The target was a YdhG-like domain-containing protein from Gammaproteobacteria.

Target sequence: MQKTPPAANPDAYVAALDGWQRAQVVKLRKAVRGAAELEEVVKWGHLVYFSDGPVLLIRAEPARVLFGFWRGKRLGAIEPRLKPGGQYELATMELREDTVISPAKASELVREAVALNRSLGNPAVPAKKTAAGKALAKKPAAKKTTTKSKTP

Starting minibinder sequence: GIEELKRIFFDLVDKIENSPKYDELMYDNDYFSKFIHLLSSADESNSEKELKKAIKKIKRFYKKIEKKIQ

All structures, and all judgments of whether binding rose, fell or held steady, came from computation rather than measurement.

## Mutant 1: D43L, E44L

The binder replacements D43L and E44L had a negative predicted effect. In helix 3 of the binder, D43 had formed a salt bridge with target K43, and E44 a hydrogen bond with target N122. L43 still lay against target K43 and W44, while L44 turned to target F50 and P54. Leucine can make neither polar bond, and the nonpolar contact apparently did not compensate. The starting design remained the current lead.

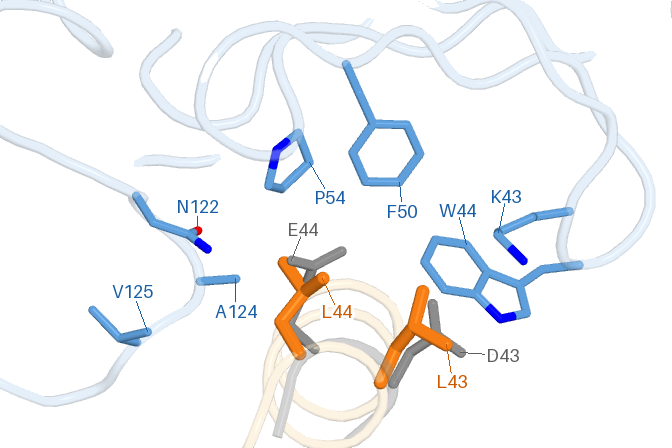
D43L and E44L are shown near target K43, W44, F50, P54 and N122, with old side chains gray, new ones orange and target residues blue. These views use one predicted model apiece and draw its polar contacts as dashes; a bond that most other predictions lack is treated as absent in the text.

## Mutant 2: D30S, F32Q, H37F

Together, D30S, F32Q and H37F were predicted to be about neutral. In helix 3, Q32 exchanged the phenylalanine's hydrophobic seat on target L57, L66, L90 and T92 for a hydrogen bond to target H46. S30 lost the aspartate's bond to the target G86 backbone. F37 kept the histidine's contact with target Y88 and added A124, and binder D14 and E17 gained salt bridges to target K3. Gains and losses may have cancelled, and the mutant was not carried forward.

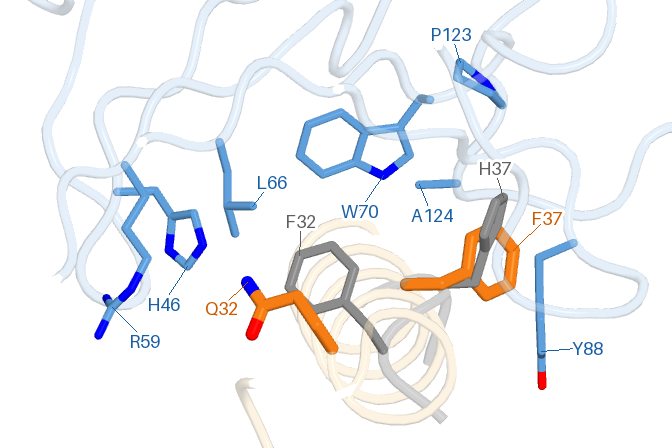
F32Q and H37F are shown with target H46, L66, Y88 and A124.

## Mutant 3: D43E, E44P

For D43E with E44P, the predicted effect was negative. The longer acid at binder position 43 preserved the salt bridge to target K43, but P44 had no lasting target contact where glutamate had reached N122 and A124. Binder S41 also lost its hydrogen bond to the target A124 backbone. Proline cannot donate a backbone hydrogen bond and may have disturbed this end of helix 3.

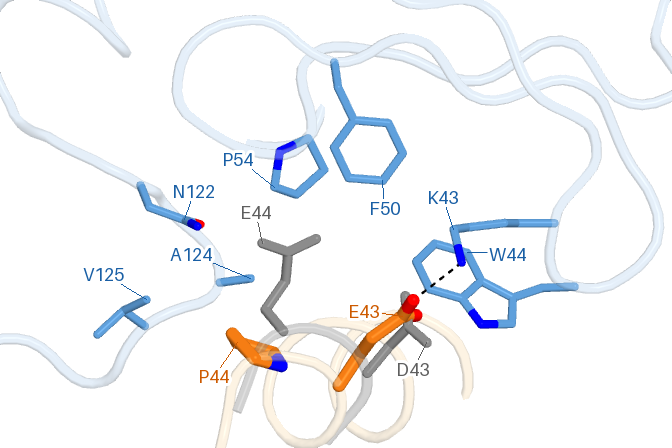
D43E and E44P are shown beside target K43, W44, N122 and A124.

## Mutant 4: D30E, S40T

Pairing D30E with S40T gave a negative predicted effect. Binder S40 had nestled against target W44 and W70 and hydrogen-bonded to W70, whereas T40 touched W44 and A124 and lost W70. E30 rested on target G85 and G86 without the aspartate's backbone bond. Both replacements preserved the chemical group but added a carbon, suggesting that these bonds depended on close geometric fit.

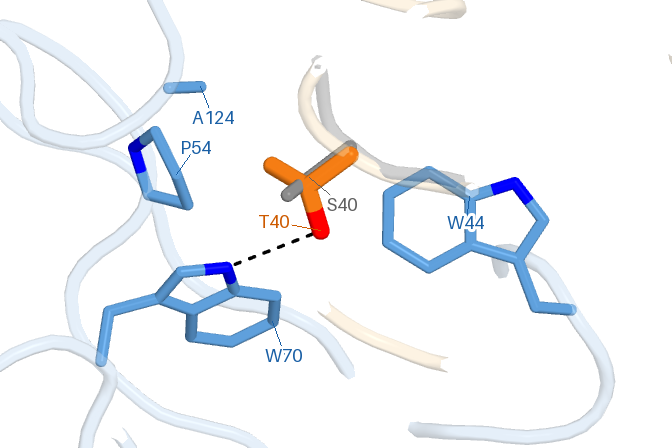
S40T is shown among target W44, P54, W70 and A124.

## Mutant 5: F10Y, S40Q

F10Y and S40Q came out negative in the prediction. In binder helix 1, F10 had only grazed target W44, and Y10 made no persistent contact. Q40 still hydrogen-bonded to target W70 but no longer packed against it, leaning on W44 and A124. Binder S41 and E44 lost their bonds to target A124 and N122, so the longer side chain may have displaced its neighbors.

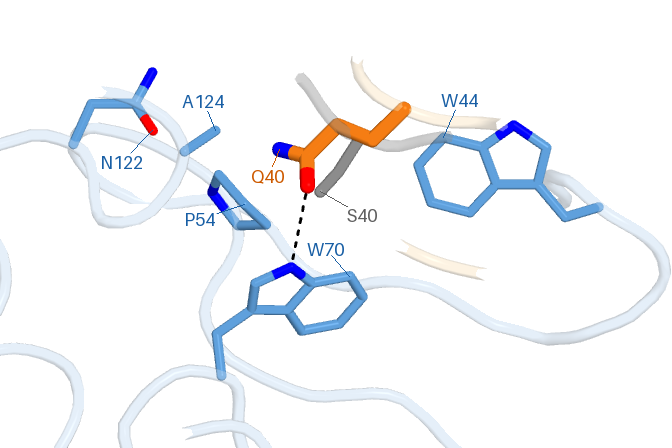
S40Q is shown with target W44, W70, N122 and A124.

## Mutant 6: Y27F, S33G, L39Y

The predicted effect of Y27F, S33G and L39Y was negative. In binder helix 2, F27 retained the tyrosine's contact with target R64 and added E61. In helix 3, G33 only brushed target Y88 and L90, where serine had fitted against G85 and Y88. Y39 reached target K43 as well as W44, while binder D43 lost its packing on W44. Crowding there, or glycine's poor support for a helix, could have been responsible.

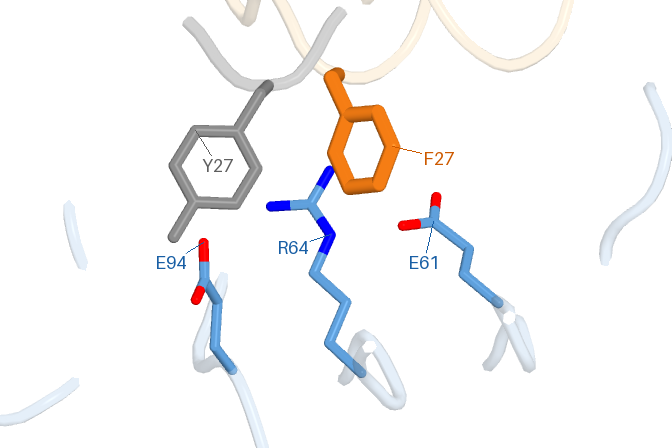
Y27F is shown near target E61, R64 and E94.

## Mutant 7: I36G, D43V

With I36G and D43V, the predicted effect was strongly negative. Binder I36 had sat against target W70 and L90, and D43 had paired with target K43. The mutant could not be placed reliably on the target, so its contacts were unknown. Removing a central hydrophobic side chain and a charge pair, with two residues that helices disfavor, plausibly undermined helix 3.

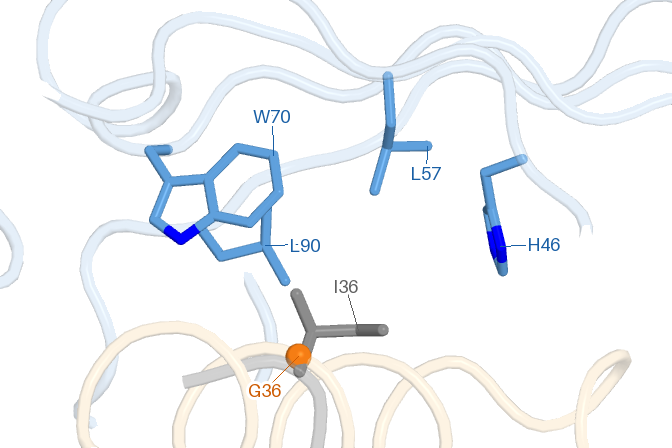
The site of I36G is shown with target H46, L57, W70 and L90.

## Mutant 8: Y27K, D30S

Combining Y27K with D30S produced a negative predicted effect. K27 gave up the tyrosine's packing on target R64, and S30 touched target G85 without bonding to the G86 backbone. Binder helix 1 gained contacts, with F9 and F10 on target W44 and E17 paired with target R59, but these apparently did not offset the losses. The starting design was still the current lead.

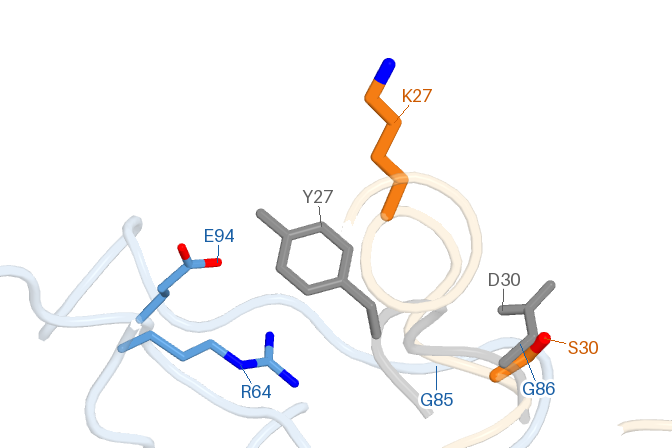
Y27K and D30S are shown near target R64, G85 and G86.

## Mutant 9: Y27K, I36M

Y27K alongside I36M had a positive predicted effect. Binder K27 made only glancing contact with target R64. M36 kept the isoleucine's contact with target L90 and exchanged W70 for L57, and binder D43 settled against target K43. The longer, flexible methionine may have fitted this hydrophobic surface better. Mutant 8, which shared Y27K, pointed the same way, although it also carried D30S and so did not isolate the cause. Both replacements entered the current lead.

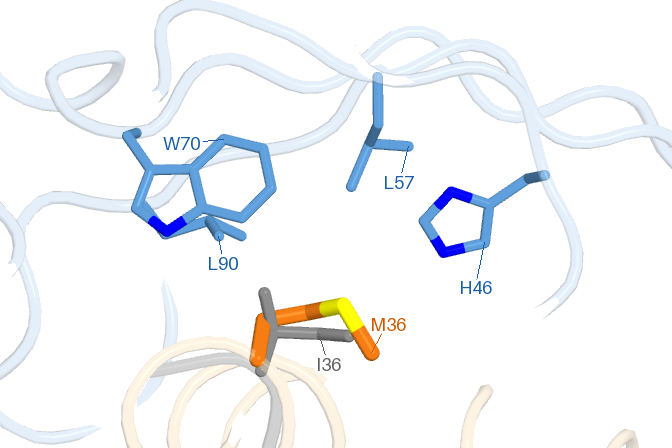
I36M is shown among target H46, L57, W70 and L90.

## Mutant 10: D23S, N29T, D43L

Against the new lead, D23S, N29T and D43L were negative in predicted effect. S23 lost the salt bridge from binder helix 2 to target R59. T29 lost the asparagine's hydrogen bond to the target K83 backbone. L43 added contact with target F50 but could not pair with K43. As in mutant 1, extra nonpolar contact seemed a poor exchange for polar bonds.

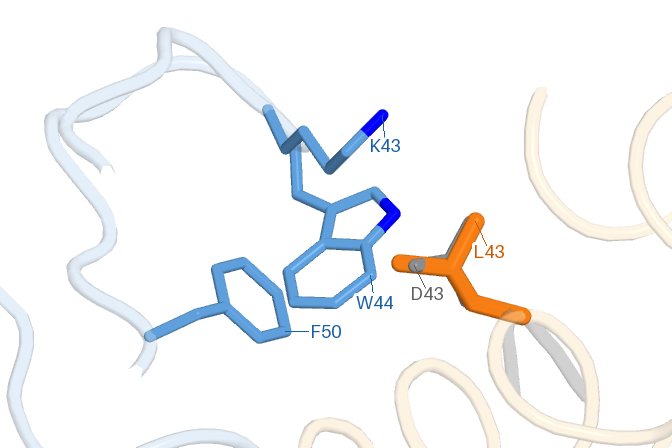
D43L is shown with target K43, W44 and F50.

## Mutant 11: K27R, S40R

Introducing K27R and S40R led to a negative predicted effect. R27 brought its positive charge close to target R64. R40 packed on target W44, P54 and W70, but bonded to the P123 backbone in place of W70. Further along helix 3, binder D30 and S33 lost their bonds to the target G86 and L90 backbones. Charge repulsion and excess bulk at position 40 were both plausible causes.

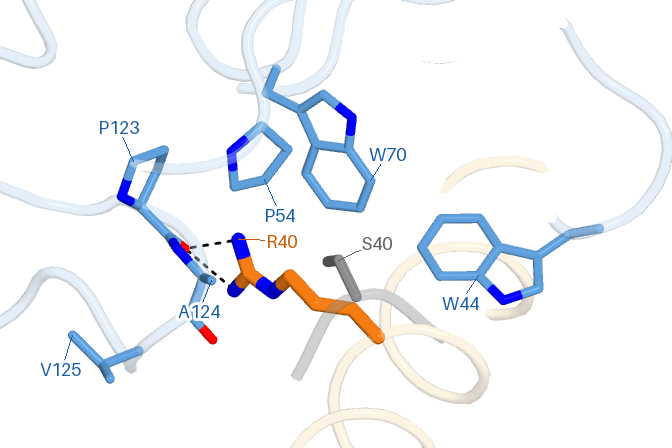
S40R is shown among target W44, P54, W70 and P123.

## Mutant 12: E17M, N29K

For E17M and N29K, the prediction was positive. In binder helix 1, glutamate had scarcely reached target W44, while M17 packed against it, a natural match of methionine with an aromatic ring. K29 traded the bond to the target K83 backbone for packing on K83 and a hydrogen bond to target T92. Binder F32 gained target H46, although backbone bonds between binder M26 and target R64, and binder S33 and target L90, disappeared. The pair joined the current lead, their separate contributions unresolved.

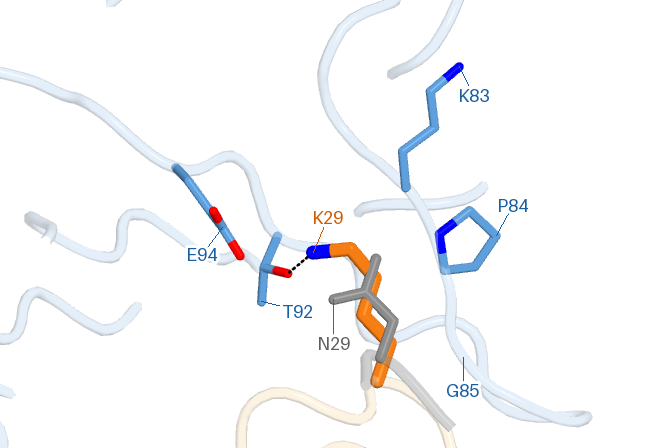
N29K is shown beside target K83, P84, G85 and T92.

## Mutant 13: K27W, D30T, E50W

K27W, D30T and E50W together had a negative predicted effect. W27 lay against target A63 and R64, which lysine had hardly engaged, and T30 preserved the bond to the target G86 backbone. Position 50, in binder helix 4, had no stable target contact before or after. The contacts did not explain the decline.

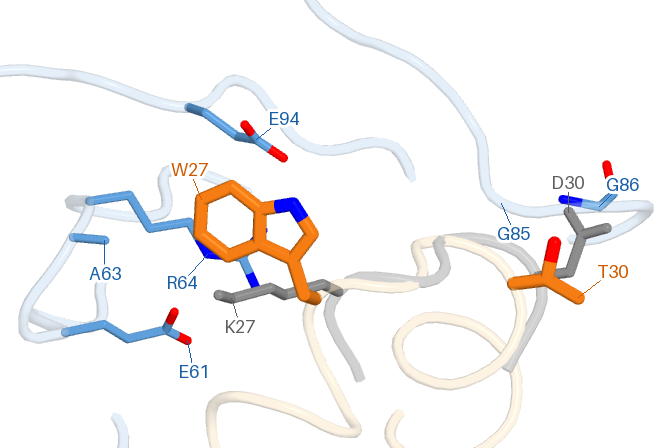
K27W and D30T are shown near target A63, R64, G85 and G86.

## Mutant 14: S33A, E44F

A negative predicted effect followed S33A and E44F. A33 kept the serine's contacts with target G85 and Y88 and added L90, but had no hydroxyl. F44 spread across target F50, G53, P54, N122 and A124, losing the glutamate's hydrogen bond to N122. The binder also shifted on the target, so the large ring may have been accommodated at the expense of the overall fit.

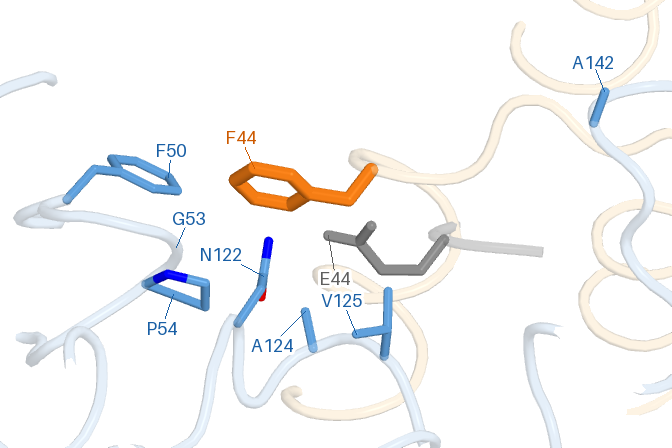
E44F is shown with target F50, G53, P54, N122 and A124.

## Mutant 15: F10G, Y22I, K29P

The predicted effect of F10G, Y22I and K29P was positive. Binder F10 and Y22 had only skimmed target W44 and R59, respectively, and neither replacement held a contact. P29 lost the lysine's interactions with target K83 and T92 and lightly touched P84 and G85. Binder E44 moved from target A124 to V125. These contacts did not account for the gain, though proline, often comfortable at the start of a helix, may have steadied helix 3. All three replacements passed into the current lead.

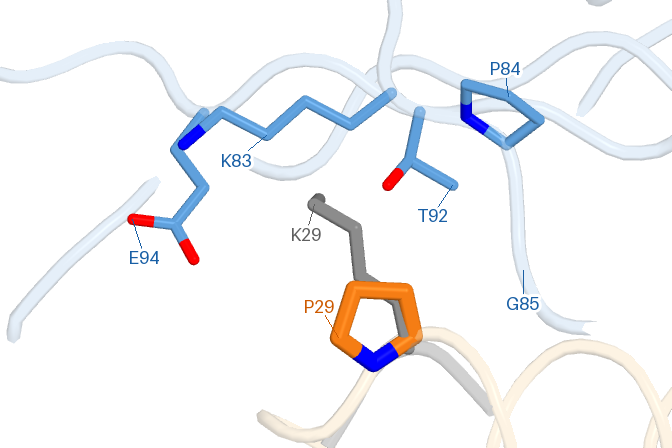
K29P is shown near target K83, P84, G85 and T92.

## Mutant 16: D23N, S33A, K52R

D23N, S33A and K52R had a large negative predicted effect. N23 reduced the salt bridge with target R59 to a hydrogen bond, while touching target E61. A33 could not make the serine's bond to the target L90 backbone, present again in the current lead, and binder K34 lost its bond to target Y88. Position 52 in helix 4 stayed clear of the target. The weakened polar interactions were the likeliest explanation.

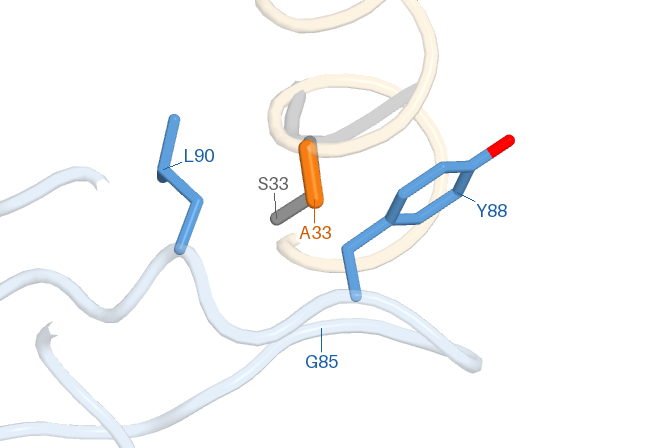
S33A is shown with target G85, Y88 and L90.

## Mutant 17: K34E, D43E

With K34E and D43E, the predicted effect was negative. Binder E34 still rested on target Y88 but lost the lysine's hydrogen bond to it. E43 retained the salt bridge with target K43 and the contact with W44. The lost bond or reversed charge at position 34 may have mattered, though D43E had also appeared in mutant 3 and could not be assumed harmless.

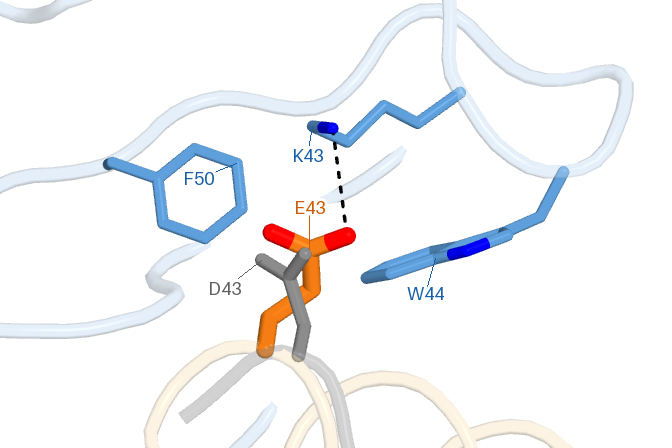
D43E is shown beside target K43, W44 and F50.

## What the predictions favored

Mutant 15 was the best design overall, with a confidently modelled interface and a large predicted improvement over the start. It differed from the start by F10G, E17M, Y22I, Y27K, N29P and I36M.

Final sequence: GIEELKRIFGDLVDKIMNSPKIDELMKDPDYFSKFMHLLSSADESNSEKELKKAIKKIKRFYKKIEKKIQ

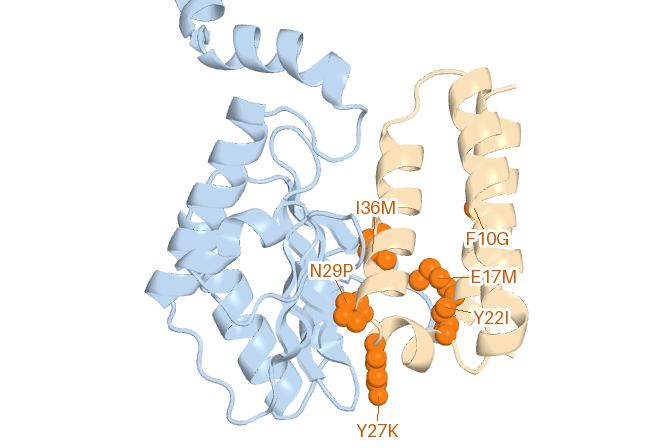
The final complex is shown with the target pale blue, the binder pale orange and the side chains that differ from the start as orange spheres.

Binder helix 3 carried most of the interface. Because replacements always came in groups, the preferences at single positions remained inferences. The predictions favored a hydrophobic center, with methionine at binder position 36 against target H46, L57 and L90, and F32 beside it reaching L66 and T92 as well. Binder L39 and M17 covered target W44, and H37 rested on target Y88. Positions 32 and 37 allowed some latitude, since glutamine and phenylalanine, respectively, appeared there in a neutral mutant.

Around that center, the predictions favored small hydroxyl side chains at binder positions 33 and 40, bonded to the target L90 backbone and W70. They also favored acids at binder positions 23, 43 and 44, facing target R59, K43 and N122, and lysine at 34 against target Y88. Every mutant that altered one of these six positions fared worse. Binder D30 bonded to the target G86 backbone, though its loss was tolerated once, and binder E50 paired with target K129 in the final model. Positions 10, 22, 27 and 29 did not appear to need firm target contact.

The changes to avoid, by these predictions, were glycine in the binding face of helix 3, anything larger than serine at position 40, arginine close to target R64, and exchanging the binder's interface acids for uncharged or hydrophobic side chains, even when those touched more of the target.